# A helical minibinder against a staphylococcal DUF7659 protein

The starting design was a 75-residue minibinder whose four helices and connecting loops spread across its target, a DUF7659 family protein from Staphylococcus.

Target sequence: MESYRKLKERHQKEFNELPLFFAFDDEQYKRGLKKVNATKDTKIVQISGMCYCKASDSQKVIDLLKRHQREHLDNMIASRDYIYNMISYELANKEYHFSRDLDDVLSDCVPEEAYGIVPNISNIIKEAVKDYEANVG

Starting binder: MDFNLSDADLEFILKNIREVESGSLEEEIKEESKEAQEEIIEELGITPEELDELVDSDAPEELMAKIVRILRRRR

Modelled complex:
Amino acid sequence: MESYRKLKERHQKEFNELPLFFAFDDEQYKRGLKKVNATKDTKIVQISGMCYCKASDSQKVIDLLKRHQREHLDNMIASRDYIYNMISYELANKEYHFSRDLDDVLSDCVPEEAYGIVPNISNIIKEAVKDYEANVG
Amino acid sequence: MDFNLSDADLEFILKNIREVESGSLEEEIKEESKEAQEEIIEELGITPEELDELVDSDAPEELMAKIVRILRRRR
Repeated sequence: MESYRKLKERHQKEFNELPLFFAFDDEQYKRGLKKVNATKDTKIVQISGMCYCKASDSQKVIDLLKRHQREHLDNMIASRDYIYNMISYELANKEYHFSRDLDDVLSDCVPEEAYGIVPNISNIIKEAVKDYEANVG
Repeated sequence: MDFNLSDADLEFILKNIREVESGSLEEEIKEESKEAQEEIIEELGITPEELDELVDSDAPEELMAKIVRILRRRR
């Protein structure tokens, strides 16, 4: 099983290989169209609000996003250590020691559905937070 | 940065996939994009110029997740 950090690294590489672009204004949009070799006759779809790709590539994008989500959730279901290490990493990454905003940490890495299907997830989270606080004071 | 999409995030993406003009962005999309950009800049602690650079390079998967979450919150 890949660790959380290795999974994130692989997912990022795979995502960067997708033929898609982000755009928040017309200038960015026109640059993005050139990046994906679109012409005026090319059909473009909006995937996630500000993310775009050629219509012919949309299924490839969606399939990868679904696979990434499934792989993460499957690791959480299969391994308490995966969850513990994930929470520990994100507590540090989000500077929880300063923010004390646990919801911010959890919302970024724990899918909503995990709370209903991952055994003992609340206890695993509590353990990781307790250990984090004990180590950083 | 958030690297993980939930079932709700994916459902939102799938429900909102739509064909758009290949030349320029529709005005409704421009307005929504401006609002989302402002939230992303604040949340990431970056400048508009840094966001512009980010969209031109290896944009992270978490950028997509951030956008989805912003749009879902506005519903």

The binder's second, third and fourth helices gathered around a hydrophobic patch formed by target Phe22, Phe24 and Met50. Its first helix lay along target Ile62, Leu65 and Gln69, and the following loop paired its backbone with the target strand at Ile44 and Gln46. All the structures were modelled, and every effect on binding came from a computed assessment of the interface rather than an experiment.

## The aromatic patch and its rim

The first mutant combined Asp2→His, Leu51→Ile and Val55→His, and predicted affinity decreased. His2 settled against target Tyr4, Lys8 and His72 and hydrogen-bonded to His11, while Ile51 kept target Phe24 and added Gln28. His55 bonded to the backbone of target Phe22 but gave up valine's packing against Phe22 and Phe24. That loss of nonpolar cover was a plausible cost, though it was not tested alone.

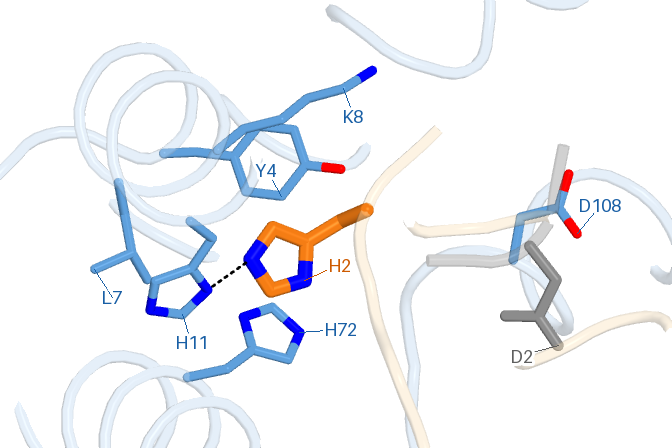
Asp2→His near target Tyr4, Lys8, His11 and His72, with the old binder overlaid on the new pose, the old side chain gray, the new one orange and target residues blue. Here and below, any dashes link polar atoms that lie close in one sampled model; a bond that most other predictions lack is treated as absent in the text.

Ser33→Thr, Val55→Tyr and Lys66→Tyr together ranked worse than the starting design, which remained the baseline. Thr33 touched the same residues as serine, and Tyr66 removed a like-charge pairing with target Lys94 without finding a steady partner. Tyr55 stayed on target Phe22 and Phe24 but left Gln28, and nearby binder Asp52 lost its salt bridge to target Arg31. A ring may have fitted position 55 less well than compact valine.

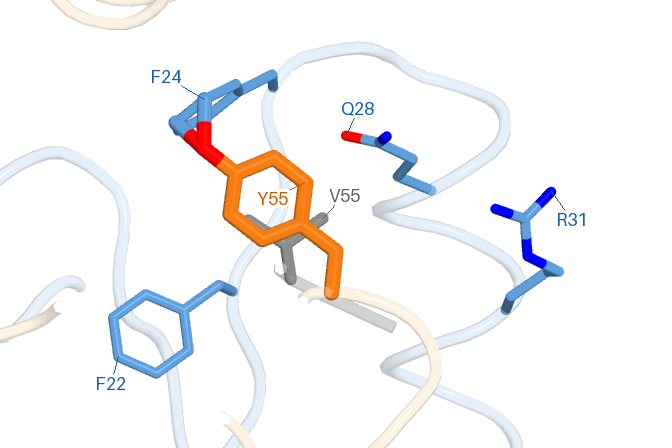
Val55→Tyr with target Phe22, Phe24, Gln28 and Arg31.

With Ser33→Glu and Asp56→Ala, predicted binding was essentially unchanged. Serine had rested on target Phe24 and Met50, whereas glutamate only grazed Gln46 and Met50. Ala56 could not keep the salt bridge to target Arg31. Exposed ion pairs often contribute little because water competes for both charges, which may explain that tolerance.

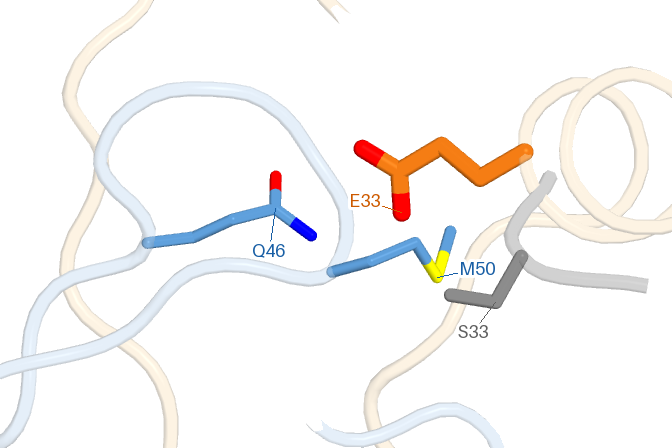
Ser33→Glu beside target Gln46 and Met50, with the old binder overlaid on the new pose.

## The amino-terminal arm and the strand edge

The mutant carrying Asp7→Gln, Ile17→Leu and Ile29→Met ranked level with the baseline. Gln7 removed a negative charge near target Glu113 but also lost the hydrogen bond to target Gln69. Leu17 held target Val45 and Ile47 while releasing Ile62, and Met29 made fuller contact with target Tyr52. Small gains and losses may have cancelled.

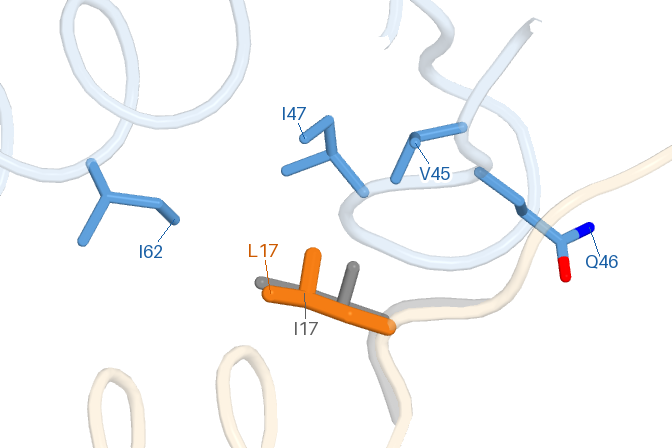
Ile17→Leu among target Val45, Gln46, Ile47 and Ile62.

Leu10→Phe with Asp56→Glu left predicted affinity about where it was. The phenyl ring lay on target Leu65 and Lys66, as leucine had, but no longer on Gln69. Glu56 preserved the salt bridge to target Arg31, although binder Asp52 lost its own. Neither larger side chain gained a partner.

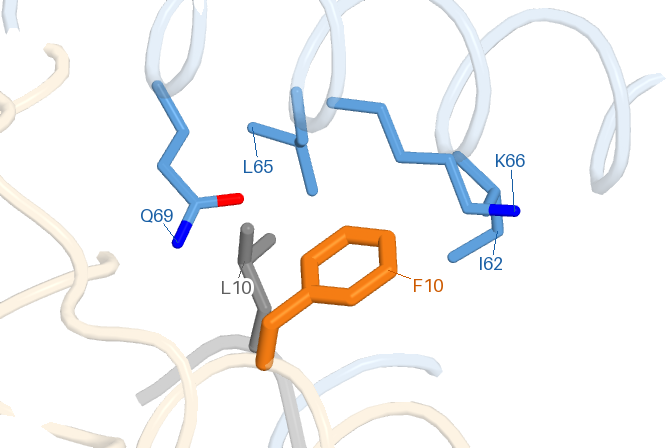
Leu10→Phe with target Ile62, Leu65, Lys66 and Gln69.

Pairing Met1→Trp with Ala36→Gly reduced predicted binding. The binder's first residue only skimmed the target in either form. Glycine removed the methyl group that had rested on target Met50, and it also tends to destabilize helices. That made position 36 the likelier cause, though the pair could not prove it.

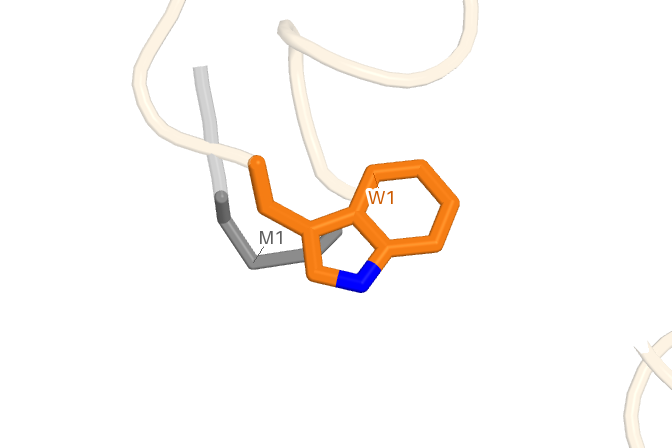
Met1→Trp, with no target residue near enough to be drawn.

Asp7→Pro, made alone, increased predicted affinity and became the new baseline. Aspartate had hydrogen-bonded to target Gln69 and, through its backbone, to Glu113, but its charge sat close to that glutamate. Proline instead packed against target Cys109 and Pro111. Elsewhere the binder's amino terminus rearranged, with Asn4 moving from target His72 to Lys8. Glutamine had also removed the charge, in a mutant that gained nothing, so the benefit probably involved proline's nonpolar packing or its rigidity at the start of a helix.

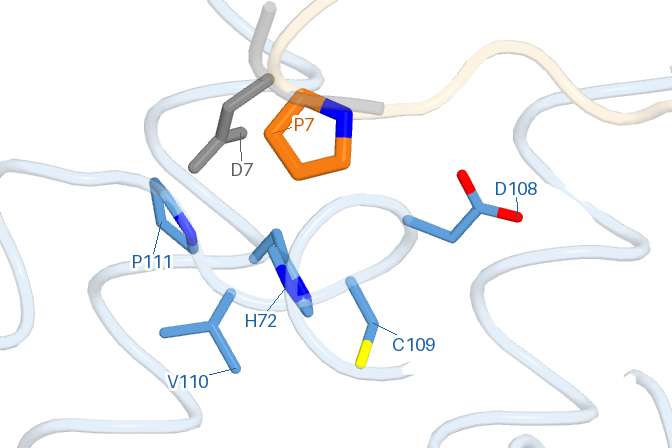
Asp7→Pro near target Asp108, Cys109, Val110 and Pro111, with the old binder overlaid on the new pose.

On this background, Ile13→Leu, Arg18→Thr and Val20→Ile gave lower predicted affinity. Leu13 kept the same partners, Ile20 added target Tyr29, and the backbone pairing with the target strand survived. The evident loss was arginine's side-chain hydrogen bond to target Gln46, which the much shorter threonine did not replace. That loss may have mattered, but so might the altered shapes at positions 13 and 20.

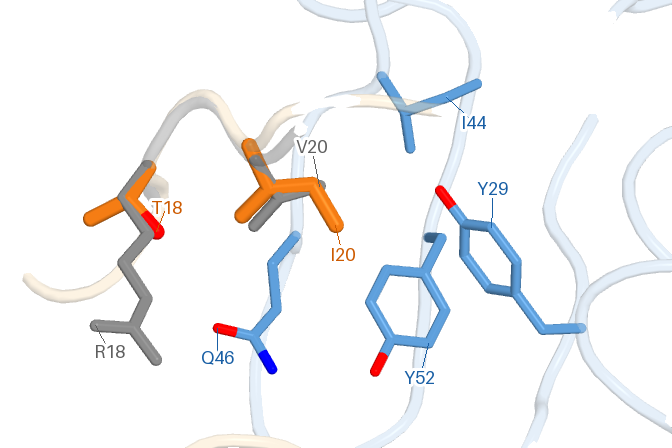
Val20→Ile and Arg18→Thr with target Tyr29, Ile44, Gln46 and Tyr52.

## The target's phenylalanine loop and the outer contacts

Predicted binding improved with Ser33→Ala and Pro60→Lys, and both were carried forward. Ala33 kept serine's contacts with target Phe24 and Met50, now without a hydroxyl against that nonpolar surface. Lys60 retained proline's packing on target Phe15, Asn16 and Phe22, reached Leu20, and hydrogen-bonded to the target backbone at Asn16, Leu18 and Leu20. Its own backbone also bonded to target Asn16. Lysine suits such a site, where a helix ends and leaves carbonyl oxygens free to accept an ammonium group. The new contacts pointed to Lys60, but neither substitution was isolated.

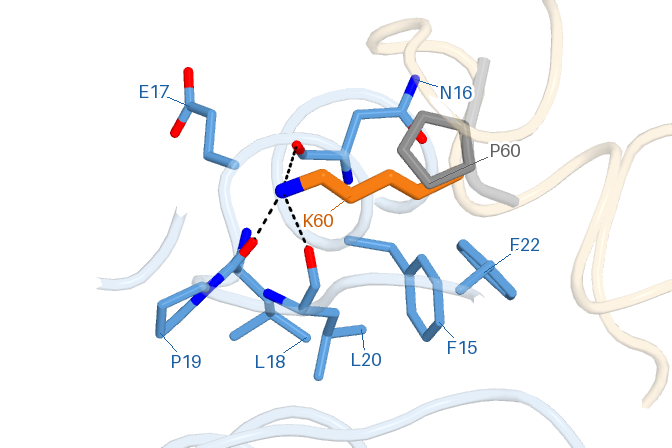
Pro60→Lys with target Phe15, Asn16, Leu18, Leu20 and Phe22.

Ala8→Glu made no appreciable difference to predicted affinity. The longer side chain lay against target Ser107, which alanine had scarcely reached, but it formed no hydrogen bond or salt bridge. The baseline kept alanine.

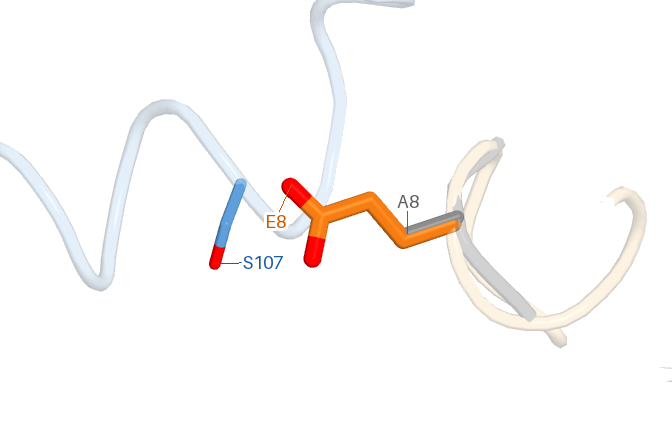
Ala8→Glu beside target Ser107.

The Ile40→Leu mutant ranked about the same as the baseline. Isoleucine had packed against target Phe24, and leucine only brushed it. Several other binder residues covered that ring, so this contact was perhaps dispensable.

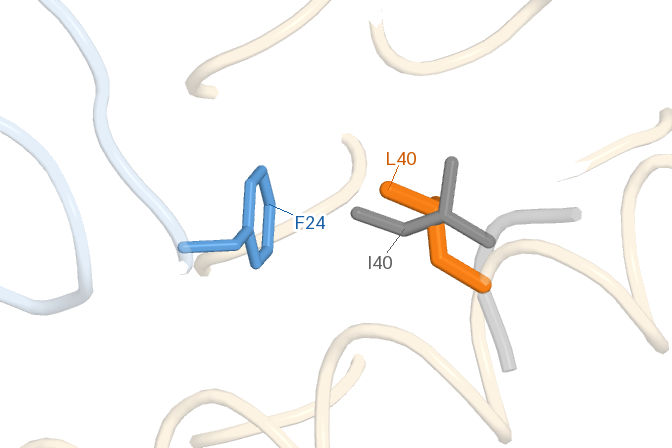
Ile40→Leu beside target Phe24.

After Ala59→Asp, predicted affinity held steady. Both side chains made only glancing contact with target Asn16, as expected of a peripheral position able to leave a charge in solvent. Binder Glu61 lost a hydrogen bond to target Gln12 at no apparent cost.

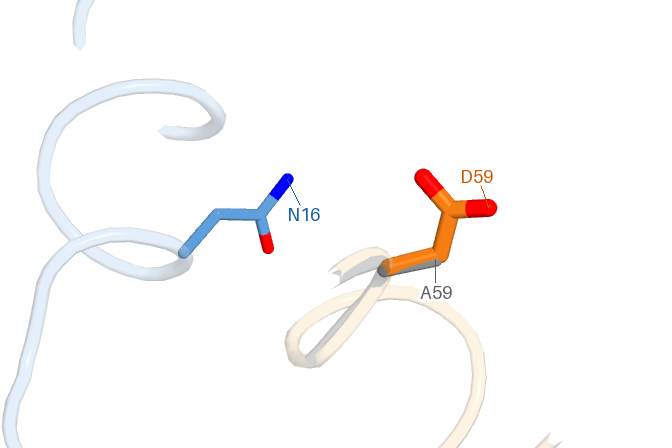
Ala59→Asp near target Asn16.

Glu11→Asn left predicted binding unchanged and was not kept. Asparagine hydrogen-bonded to target Gln69, which glutamate had hardly contacted. An exposed bond like this may simply have replaced bonds to water.

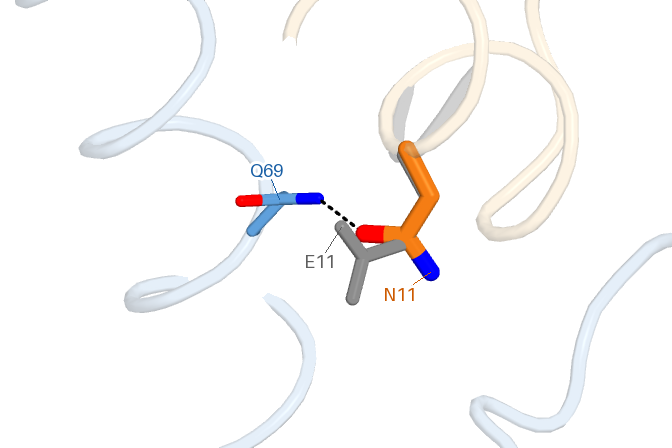
Glu11→Asn near target Gln69.

## The central patch and its flanking helices

Predicted affinity was lower with Asn4→Leu and Ala33→Met. Leu4 touched target Lys8 and Gln12 but lost asparagine's hydrogen bond to the Lys8 backbone. Met33 extended beyond target Phe24 and Met50 to Ala23, Asp25 and Tyr52. Meanwhile binder Leu25 came off target Asp25 and Tyr52, and binder Ile67 came off target Met50. Methionine seemed to gain its contacts by displacing neighbours, whereas the tolerated glutamate had stayed largely clear of the patch. Either substitution could have caused the decline.

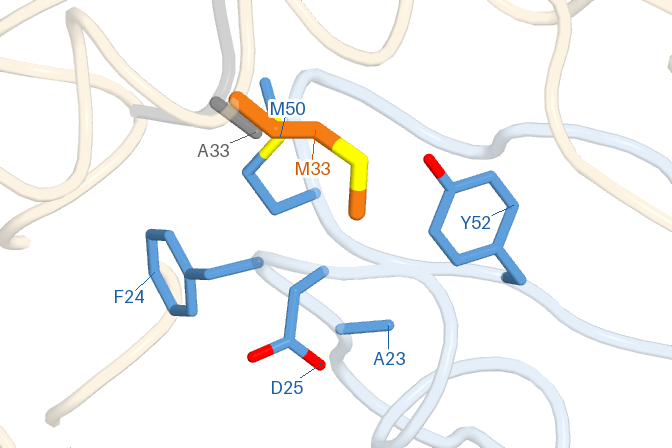
Ala33→Met among target Ala23, Phe24, Asp25, Met50 and Tyr52.

Lys30→Arg by itself ranked alongside the baseline, which stayed as it was. Both residues formed a salt bridge with target Asp26, suggesting that either positive group served.

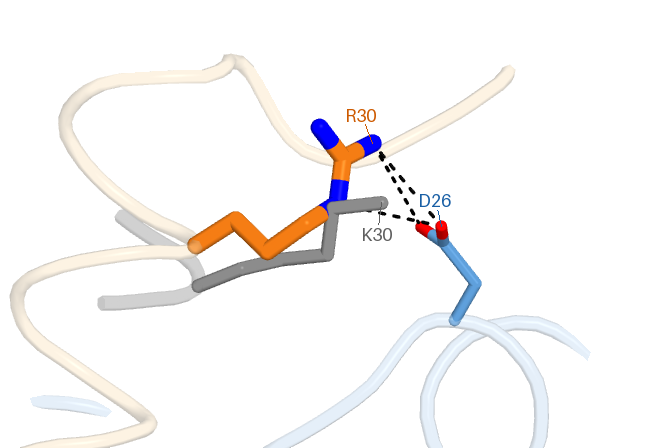
Lys30→Arg with target Asp26.

When Leu10→Ile, Lys30→Arg and Leu51→Phe were combined, predicted affinity was higher, and all three were kept. Ile10 held target Gln69 and added Leu65, a natural partner for a branched hydrocarbon. Arg30 maintained the bridge to target Asp26. Phe51 replaced leucine against target Phe24, setting one aromatic ring on another. Binder Leu63 also joined that ring, while binder Gln37 and Ile40 left it. Since arginine alone had been neutral, the gain probably came from Ile10, Phe51 or both.

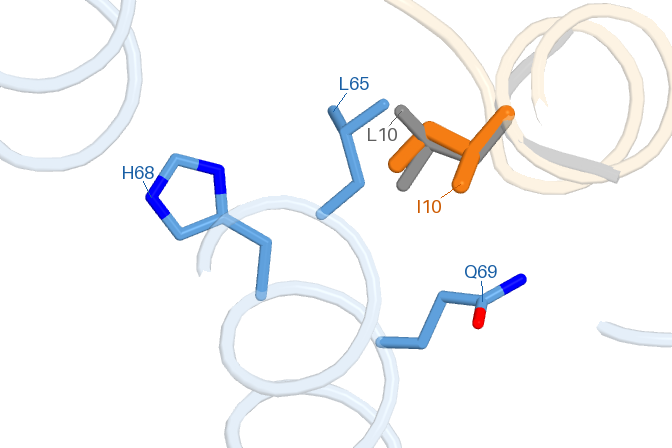
Leu10→Ile with target Leu65, His68 and Gln69.

## The whole interface

The best design carried Asp7→Pro, Leu10→Ile, Lys30→Arg, Ser33→Ala, Leu51→Phe and Pro60→Lys. It ranked far better than the start in predicted binding, and its interface was modelled with confidence.

Final binder: MDFNLSPADIEFILKNIREVESGSLEEEIREEAKEAQEEIIEELGITPEEFDELVDSDAKEELMAKIVRILRRRR

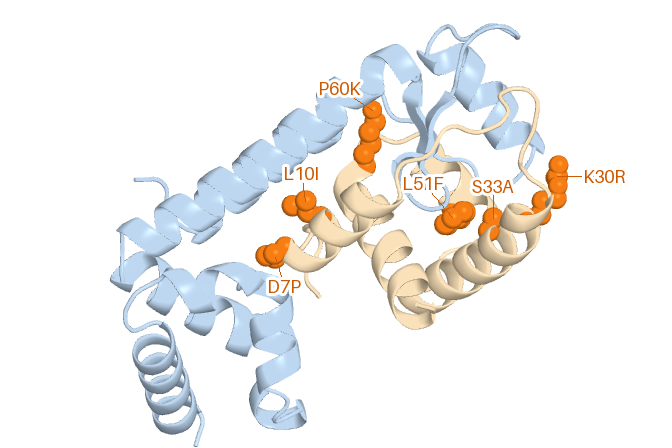
The final complex, with the target pale blue, the binder pale orange and side chains that differ from the start as orange spheres.

The predictions favored close nonpolar cover of target Phe22, Phe24 and Met50, supplied by binder Ala33, Ala36, Phe51, Val55, Leu63, Met64 and Ile67. They also favored aliphatic residues at binder positions 10, 13, 14 and 17, facing target Ile47, Ile62 and Leu65, with binder Arg18 and Val20 pairing along the target strand. Proline at position 7, against target Cys109 and Pro111, had the most direct support. Lysine at 60, reaching the target backbone, came with a gain shared with Ala33, and either lysine or arginine at 30 suited target Asp26.

The changes to avoid were inferred only from combined substitutions: rings at binder position 55, glycine at 36, a methionine crowding its neighbours at 33, and loss of the hydrogen-bonding side chains at 4 and 18. Extra polar contacts at the rim, as at positions 8 and 11, did little for predicted affinity.